# Redesigning a Helical Minibinder Against EACC1

The target is the effector-associated constant component EACC1 from Luteipulveratus sp. YIM 133132.

Target sequence: MEPTPIQLTIVPGSNRYDEDDERWYGQVAGLRTELASQVGLAPPSPGPPGTKGLLDETIVALGTSGAITATVEIVRMFLARDRTRTVDLVWTDAQGQERRFHATADNASDDTLTPVVESIAKQVASS

Starting binder sequence: SDFEEFIRNSENFERLMSILAAYYFALKEYREKYGGELAEEIKEIEKFLFKLASDIARLYIRLQ

Predicted structure:
């Protein structure tokens, strides 16, 4: 029987660059490329009307422990390279509630992401 | 190394990560139900397994 993947929405942000800055766009594209290469992207959702060529969010399908852990490690590495970067992680829990976690360089190290990884991994294993 | 060659294969990576996750959650459940005097020691094993999984994922990413 095929597991039911969880869609995790990954929304990068910057405390330094405006969202249309070419330098920031390059950083966001790099993150998206790494996630696509290592984890694979969920089918794209339509953006808000008027969103053109801006990839302000990336959706990954997390159906395995490897995909979950690799995704989180890619996010941690992204945050570690520039302390002005942020990432919002958004998913729907088993009860249908939207969950959000705001990750920064300060809170993405060590054990702060462990509960997020555990929650998603447990949800995937239960499905 | 032999381990690096093994883990470079995504199927092997996924199998190993699945095994680590299974042990992690089995230990956590055991600790919550029967941990008693050994609870802190079991928690340290859980931390080790989580860190090991993270280290393996970083290695996998680096090898691609």
């Amino acid at each position: 029987m095929e597991p039911t993947p969880i869609q995790l929405t990954i929304v990068p942000g910057s405390n330094r660059y405006d969202e249309d800055d070419e330098r920031w766009y390059g950083q966001v594209a790099g993150l998206r490329t790494e996630l696509a290469s290592q984890v694979g992207l969920a089918p794209p959702s339509p953006g808000p009307p008027g969103t053109k060529g801006l990839l302000d969010e990336t959706i990954v399908a997390l159906g395995t422990s490897g995909a979950i852990t690799a995704t989180v490690e890619i996010v941690r590495m992204f945050l570690a390279r520039d302390r002005t970067r942020t990432v919002d992680l958004v998913w729907t829990d088993a009860q249908g509630q939207e969950r959000r976690f705001h990750a920064t360089a300060d809170n993405a190290s060590d054990d702060t992401l462990t509960p997020v990884v555990e929650s998603i991994a447990k949800q995937v294993a239960s499905s | 190394s032999d381990f690096e060659e093994f883990i470079r294969n995504s199927e092997n990576f996924e199998r190993l990560m699945s095994i680590l996750a299974a042990y992690y959650f089995a230990l956590k459940e055991y600790r919550e139900k029967y941990g008693g005097e050994l609870a802190e020691e079991i928690k340290e094993i859980e931390k080790f397994l989580f860190k090991l999984a993270s280290d393996i994922a970083r290695l996998y990413i680096r090898l691609q």

Every structure and binding effect described here is computed; plausible as they may be, none has been measured.

## Tyr60Arg

Tyr60 sits on helix 3 of the binder, where it only grazes the target's Gln38. The replacement exchanges a large aromatic side chain for a long, positively charged one.

The mutant ranks higher than the starting design and becomes the parent, so Arg60 is carried forward. Arg60 still only grazes Gln38. The one new contact is nearby, where the binder's Ser54 now packs against the target's Glu73. These contacts do not really explain the gain.

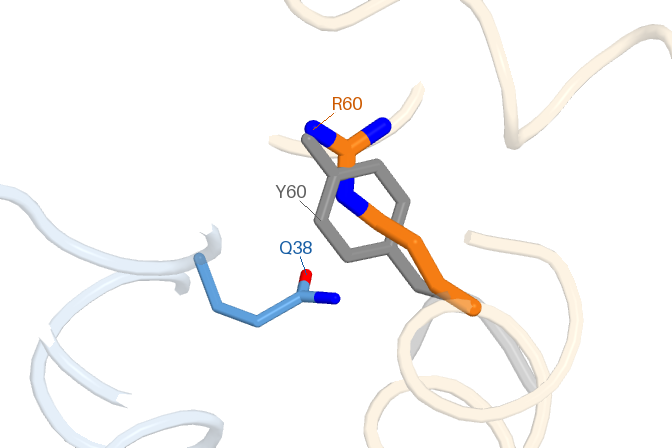
Tyr60Arg near the target's Gln38, with the old side chain in gray, the new one in orange and the target in blue. Here and below, any dashes link polar atoms that lie close in one sampled model; the text goes by what most predictions agree on, which may be fewer bonds.

## Met17Gln/Ile56Thr

Two replacements arrive together. Met17, on helix 2, lies against the target's Ser65, Gly66 and Thr69. Ile56, on helix 3, has no steady contact with the target. Both changes put a polar side chain where a hydrophobic one had been.

Predicted affinity is higher, and both replacements join the parent. Gln17 keeps all three of Met17's contacts and adds a hydrogen bond to Thr69, while Thr56 still touches nothing on the target. A polar side chain plausibly suits the small, polar residues Ser65 and Thr69, but the two changes were not separated, so Gln17 cannot be given sole credit.

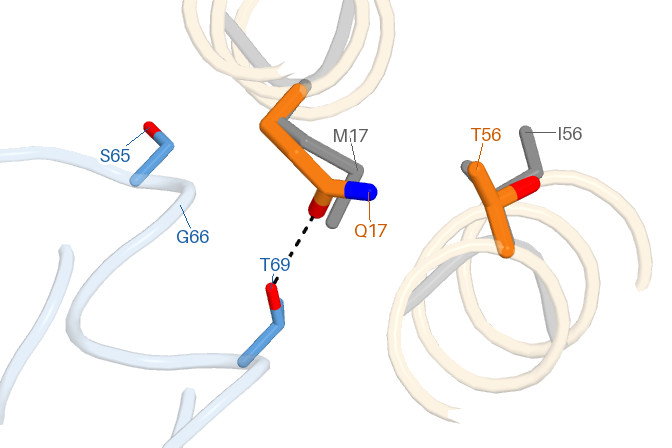
Met17Gln/Ile56Thr, with the target's Ser65, Gly66 and Thr69.

## Glu14Asn/Ala57Ser

Glu14, on helix 2, hydrogen-bonds to the target's Thr64 and to the backbone of Gly66, and packs against both residues. Ala57, on helix 3, rests on Thr69. Asparagine is shorter than glutamate and uncharged; serine adds a hydroxyl to alanine's small frame.

The calculation strongly disfavors this mutant, and the parent stands. Neither new side chain can be placed reliably at the interface. Asparagine may be too short to keep glutamate's contacts, though the serine could also contribute to the loss.

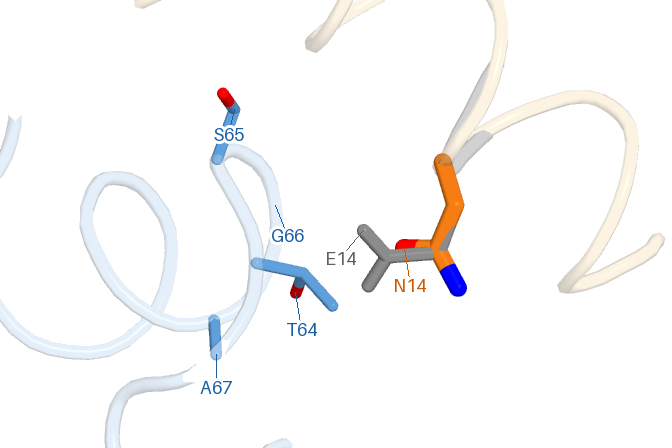
Glu14Asn laid onto the earlier design's pose, near the target's Thr64, Ser65, Gly66 and Ala67.

## Gln17His/Phe50Tyr

Gln17 packs on Ser65, Gly66 and Thr69 and hydrogen-bonds to Thr69. Phe50, on helix 3, packs against the target's Thr114 and Val117. Here the first becomes histidine and the second gains a hydroxyl.

The pair ranks lower, and the parent is kept. His17 preserves every listed contact of Gln17. Tyr50 gains a hydrogen bond to the target's Arg76 but no longer packs on Val117, and the binder's Ala57 now reaches Glu73. One possibility is that the polar hydroxyl fits poorly beside hydrophobic Val117, although the histidine's share is unknown.

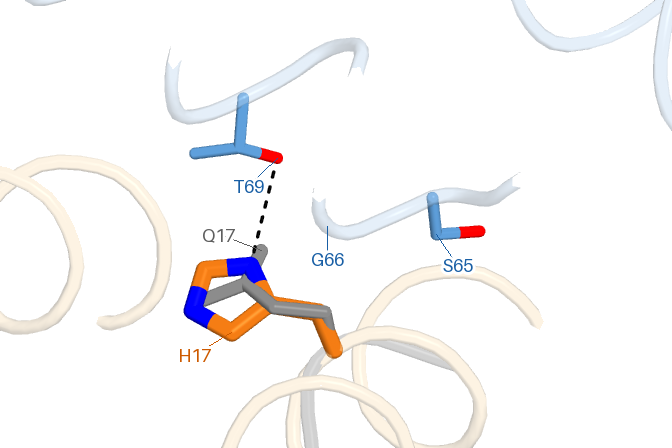
Gln17His, with the target's Ser65, Gly66 and Thr69.

## Ala57Val

This mutant changes a single residue. Ala57 faces the target from helix 3 and packs on Thr69; valine is bulkier and branched.

The replacement is predicted to diminish binding severely, so Ala57 stays. The contact list alone would not suggest this: Val57 touches Thr69, Ala70 and Glu73, more of the target than alanine did. At the edge of the interface, however, the binder's Gln64 loses its contact with Gln38. The likely reading is that the extra bulk crowds a tight spot.

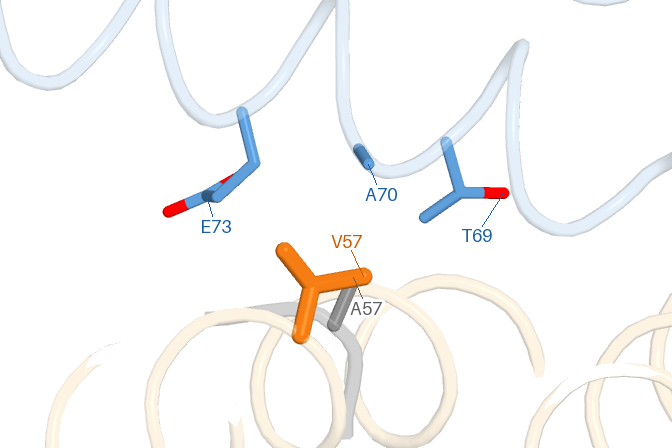
Ala57Val, with the target's Thr69, Ala70 and Glu73.

## Gln17Met/Phe50Met

Position 17 returns to the methionine of the starting design, giving up glutamine's hydrogen bond to Thr69. At position 50, a flexible hydrophobic chain replaces the aromatic ring that packs on Thr114 and Val117.

The calculation finds next to no difference, and the parent is retained. Met17 still packs on Ser65, Gly66 and Thr69, without the hydrogen bond. Met50 keeps Val117 but loses its packing on Thr114. Both positions seem to tolerate methionine, though a small gain at one could hide a small loss at the other.

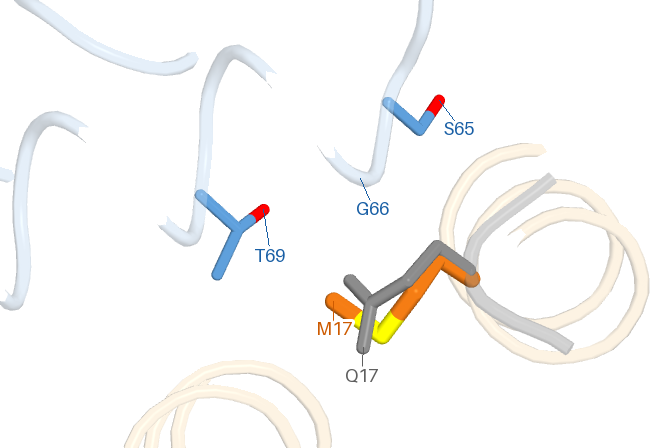
Gln17Met, with the target's Ser65, Gly66 and Thr69.

## Phe25Leu/Gln64Leu

Phe25, on helix 2, packs against the target's Ala121 and the chain of Lys122. Gln64, in the loop at the binder's end, packs on Gln38. Leucine is hydrophobic at both sites, but smaller than phenylalanine and less polar than glutamine.

Predicted affinity is far lower, and neither leucine is adopted. Leu25 keeps Lys122 but gives up Ala121, while Leu64 still packs on Gln38. The smaller side chain at position 25 probably covers less of the target, but the trial does not isolate it from the change at 64.

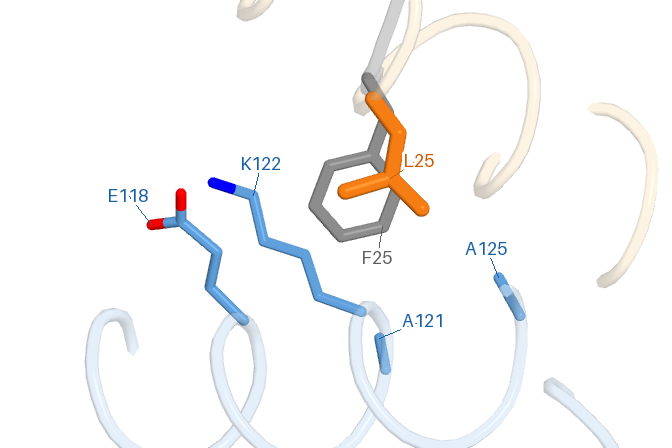
Phe25Leu, with the target's Glu118, Ala121, Lys122 and Ala125.

## Phe50His

Position 50 is now changed alone. The parent's Phe50 packs on Thr114 and Val117; histidine keeps an aromatic ring but makes it smaller and more polar.

The mutant ranks lower, and Phe50 remains. His50 makes only glancing contact with Arg76, Asp110 and Thr114, and Val117 is lost. Ala57 picks up Glu73, as it did in the Tyr50 mutant, without rescuing the result. A polar ring is probably a poor partner for Val117.

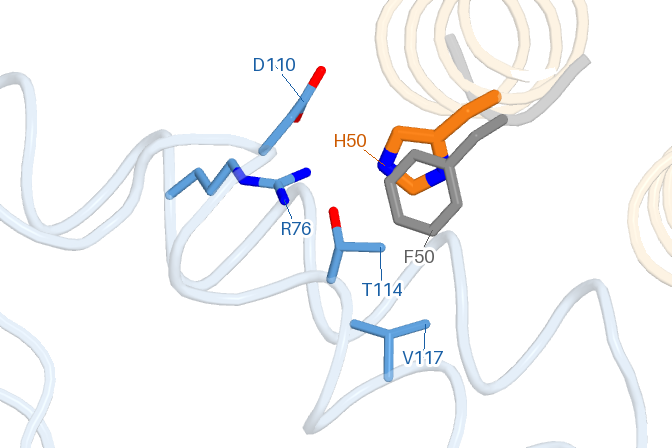
Phe50His, with the target's Arg76, Asp110, Thr114 and Val117.

## Gln17Met/Tyr24Arg

Methionine at position 17 is paired this time with a change on the same helix. Tyr24 packs on the target's Glu118 and hydrogen-bonds to it. Arginine brings a positive charge towards that negative residue, which on charge alone looks attractive.

Even so, the calculation disfavors the mutant by a wide margin, and the parent is unchanged. Arg24 merely skims Glu118, and neighboring Phe25 loses Lys122, while Phe50 gains Asp110. Met17 was tolerated alongside Met50, so suspicion falls on Arg24, though this is not proof. Opposite charge does not help if the side chain fails to settle against its partner.

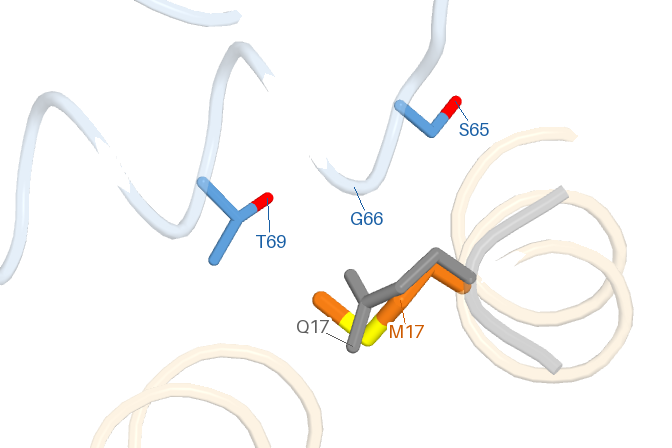
Gln17Met, with the target's Ser65, Gly66 and Thr69.

## Phe13Glu

Phe13, near the start of helix 2, packs on the target's Gly66. The single replacement puts a negatively charged side chain in place of this hydrophobic ring.

It is predicted to diminish binding drastically, and Phe13 is kept. No reliable placement emerges for Glu13. Glycine has no side chain to pair with a charge, so glutamate probably loses the ring's packing and gains nothing in return.

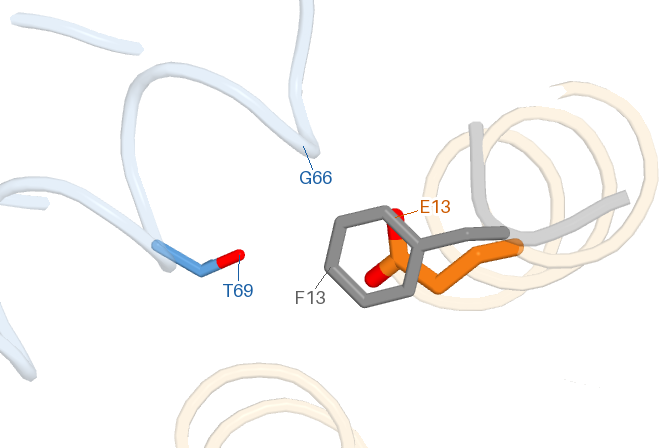
Phe13Glu laid onto the earlier design's pose, near the target's Gly66 and Thr69.

## Glu14Tyr/Arg58Asn

Two polar anchors change at once. Glu14 holds Thr64 and the Gly66 backbone through hydrogen bonds. Arg58, on helix 3, packs on the target's Glu73 and forms a salt bridge with it. Tyrosine is bulky and aromatic; asparagine is short and neutral.

The mutant falls far below the parent, which is retained. Neither new residue has a trustworthy position. Asparagine cannot form the salt bridge to Glu73, which is one likely cost, but the damage cannot be divided between the two sites.

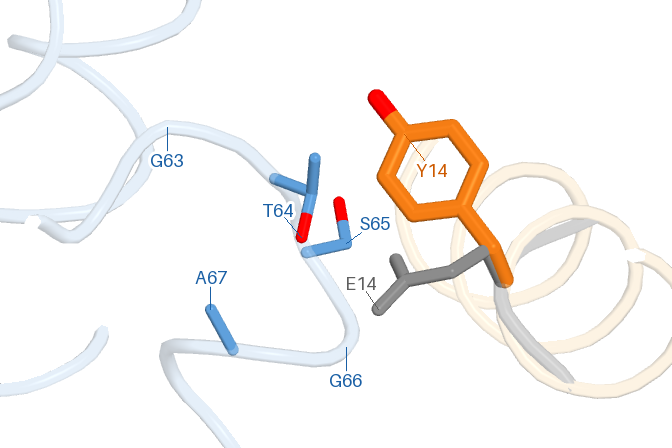
Glu14Tyr laid onto the earlier design's pose, near the target's Gly63, Thr64, Ser65, Gly66 and Ala67.

## Glu14Gln/Ser18Ala

Glutamine has nearly the same size as glutamate but no charge, making this a gentler test of position 14. Its companion trims the hydroxyl from Ser18, a helix 2 residue that just reaches the target's Ser65.

Predicted affinity again drops steeply, and the parent holds. The model gives no dependable contacts for either replacement. Since the change in shape at position 14 is small, glutamate's negative charge may matter there, with the caveat that Ser18 changed too.

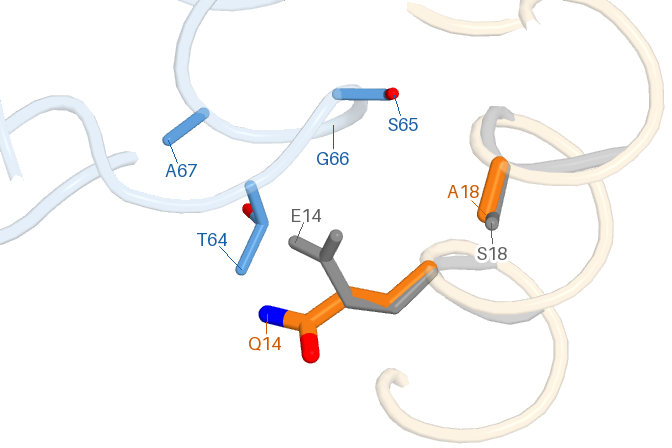
Glu14Gln/Ser18Ala laid onto the earlier design's pose, near the target's Thr64, Ser65, Gly66 and Ala67.

## Ile61Tyr

Ile61, on helix 3, touches a broad patch of the target: Gln38, Ala70, Glu73, Ile74 and Met77. The replacement is a larger aromatic residue carrying a hydroxyl.

The mutant ranks much lower, so Ile61 stays. The whole binder is modelled in a different pose, and Tyr61 has no steady contact with the target. Tyrosine is probably too large or too polar for the mostly hydrophobic site that isoleucine fills.

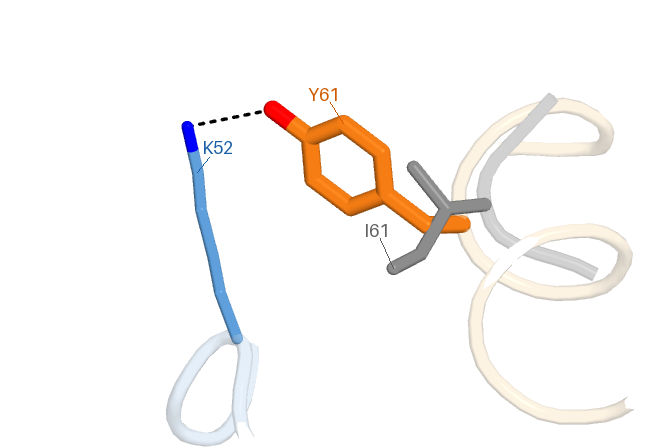
Ile61Tyr, with the earlier binder laid onto the new pose, near the target's Lys52.

## Gln17Tyr/Arg58Glu

Gln17 packs on Ser65, Gly66 and Thr69, with a hydrogen bond to Thr69; a bulky tyrosine takes its place. Arg58, which pairs with Glu73, has its charge reversed.

The calculation disfavors this combination heavily, and both parent residues remain. Neither new side chain is placed with any certainty. Glu58 would face the target's Glu73 with like charge, a probable source of repulsion, but Tyr17 may also do harm.

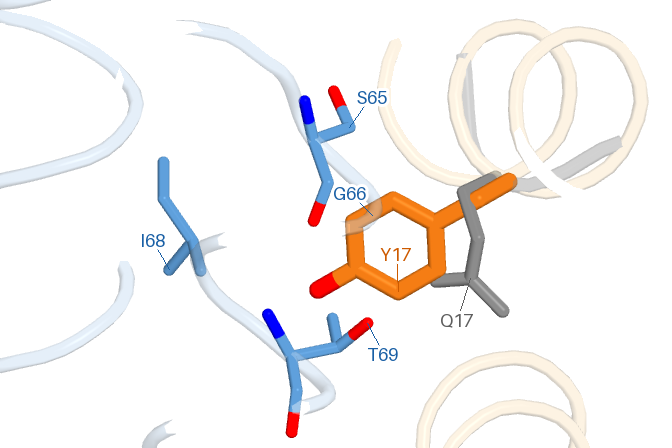
Gln17Tyr laid onto the earlier design's pose, near the target's Ser65, Gly66, Ile68 and Thr69.

## Glu14Asn/Gln17Ile

Asparagine returns at position 14, now with isoleucine at position 17. The parent's residues there both hydrogen-bond to the target, Glu14 to Thr64 and the Gly66 backbone, and Gln17 to Thr69.

The mutant is predicted to bind far more weakly, and the parent is kept. Contacts at both positions become unreliable. Asn14 has now accompanied two large losses with different partners, which fits a need for glutamate, while Ile17 cannot be judged separately.

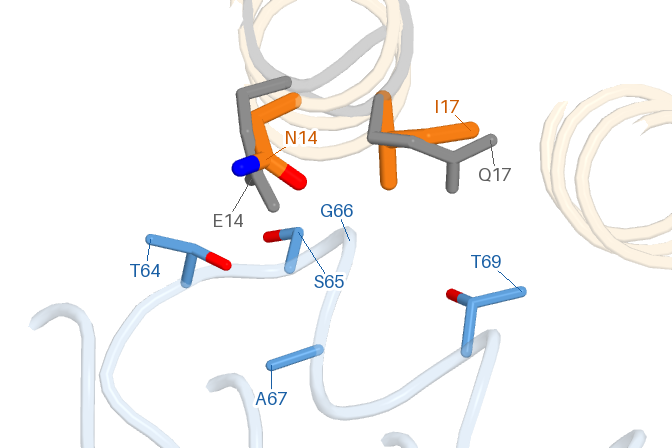
Glu14Asn/Gln17Ile, with the target's Thr64, Ser65, Gly66, Ala67 and Thr69.

## Ala21Gln

Ala21, on helix 2, comes just within reach of the target's Ser65. Glutamine is longer and can hydrogen-bond.

The ranking hardly moves, and the parent keeps Ala21. This is despite real changes at the interface: Gln21 packs on Ser65 and hydrogen-bonds to it, and Ala57 gains contact with Glu73. The new contacts may simply offset the cost of burying a polar chain.

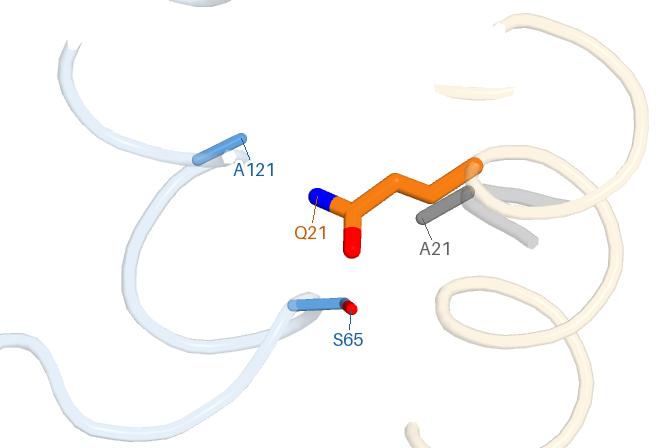
Ala21Gln, with the target's Ser65 and Ala121.

## Phe25Leu/Ala53Met

Leucine at position 25 is tried with a new partner. The parent's Phe25 packs on Ala121 and Lys122. Ala53, on helix 3, only brushes Thr69, and methionine would extend much further.

Predicted affinity falls sharply, and the parent is unchanged. Leu25 again keeps Lys122 and loses Ala121. Met53 does pack on Thr69, but Gln17 loses its own packing there. The larger side chain may be competing for the same space, on top of any cost at position 25.

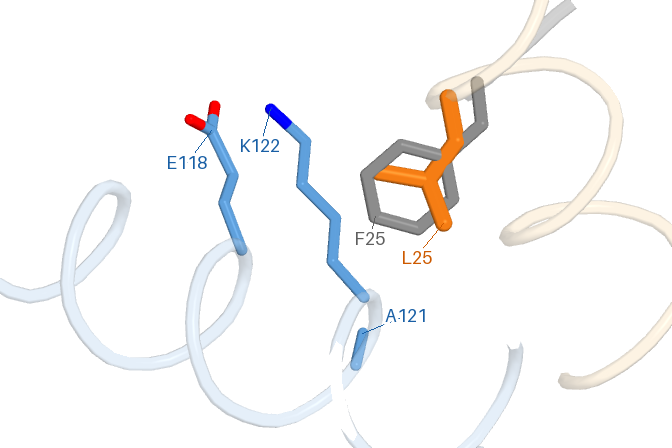
Phe25Leu, with the target's Glu118, Ala121 and Lys122.

## Ala53Ile

Here position 53 changes alone, from small alanine, lightly touching Thr69, to bulky, branched isoleucine.

The mutant ranks far lower, and Ala53 is retained. Ile53 has no dependable position in the model. With no second edit to blame, the likeliest cause is size: there seems to be little room between helix 3 and the target here.

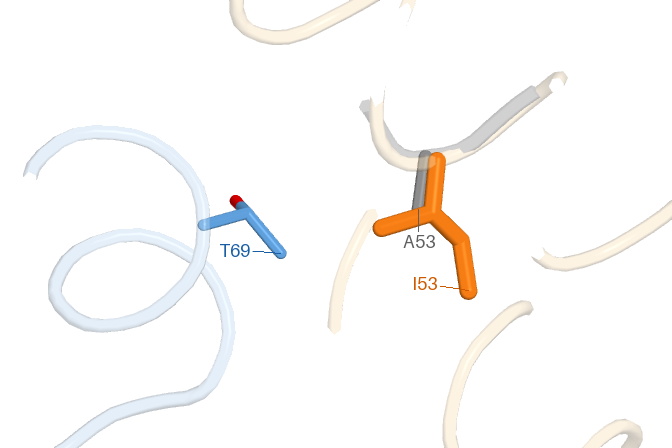
Ala53Ile laid onto the earlier design's pose, near the target's Thr69.

## Ala21Leu/Phe50Met

Ala21 barely meets Ser65, and leucine offers it a larger hydrophobic side chain. Phe50, packed on Thr114 and Val117, is again exchanged for methionine.

This mutant is favored by the calculation, and both replacements enter the parent. Leu21 packs on Ser65, Met50 holds both Thr114 and Val117, and Ala57 gains Glu73. Gln17 no longer packs on Thr69. Added hydrophobic contact is a reasonable explanation, but the two changes were never separated.

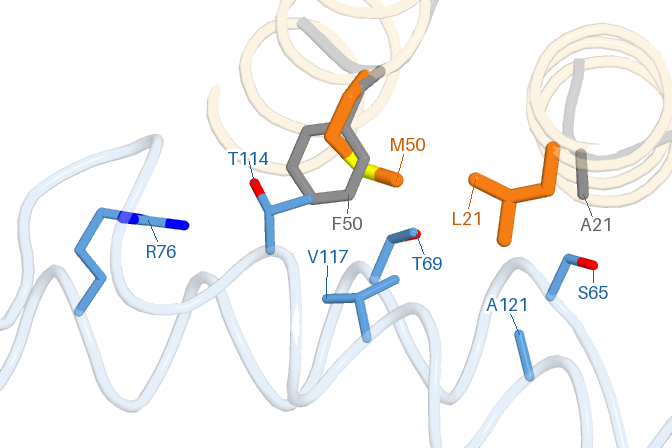
Ala21Leu/Phe50Met, with the target's Ser65, Thr69, Arg76, Thr114, Val117 and Ala121.

## The Overall Best Design

The best design is this last parent, carrying Met17Gln, Ala21Leu, Phe50Met, Ile56Thr and Tyr60Arg. Its predicted affinity is far higher than that of the starting design.

Final binder sequence: SDFEEFIRNSENFERLQSILLAYYFALKEYREKYGGELAEEIKEIEKFLMKLASDTARLRIRLQ

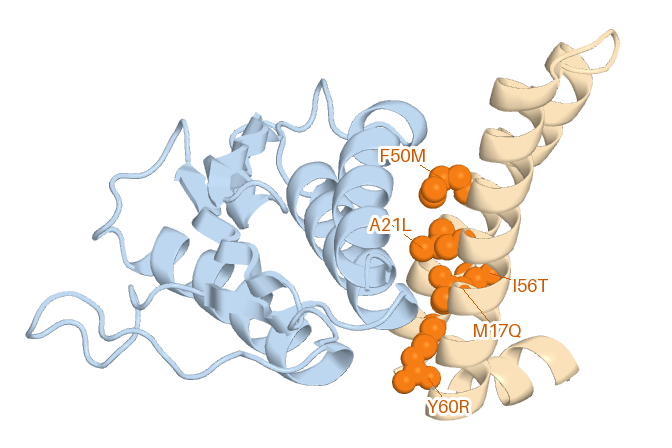
The whole final complex, with the target in pale blue, the binder in pale orange, and the side chains that differ from the start as orange spheres.

## What This Target Wants from a Binder

The predictions favor two binder helices that combine hydrophobic packing with a few well-placed charges.

On helix 2, they favor an aromatic residue at 13, against Gly66, and disfavor a charge there. Glutamate at 14 looks valuable beside Thr64 and Gly66: asparagine, glutamine and tyrosine all came with large losses, though always alongside another edit. Position 17 accepts glutamine or methionine; the mutants with histidine, tyrosine or isoleucine ranked lower, but each had a second change. Position 21 tolerates glutamine, and leucine there was part of a gain. Tyr24 and Phe25 are best kept near Glu118, Ala121 and Lys122, with the same caution about paired edits. Lys28, which forms a salt bridge with Glu118, was never varied.

On helix 3, position 50 suits phenylalanine or methionine against Thr114 and Val117, while polar rings are disfavored. Positions 53 and 57 call for small residues, since bulk alone brought large predicted losses at both. Arg58 matches the negative charge of Glu73, and its replacements fared badly, though never in isolation. Ile61 fills a hydrophobic patch that tyrosine does not. Arg60 is favored, for reasons the contacts leave open.

The broader lesson is that more contacts do not guarantee a better prediction: Val57 gained contacts and ranked far lower. Fit matters as much as reach.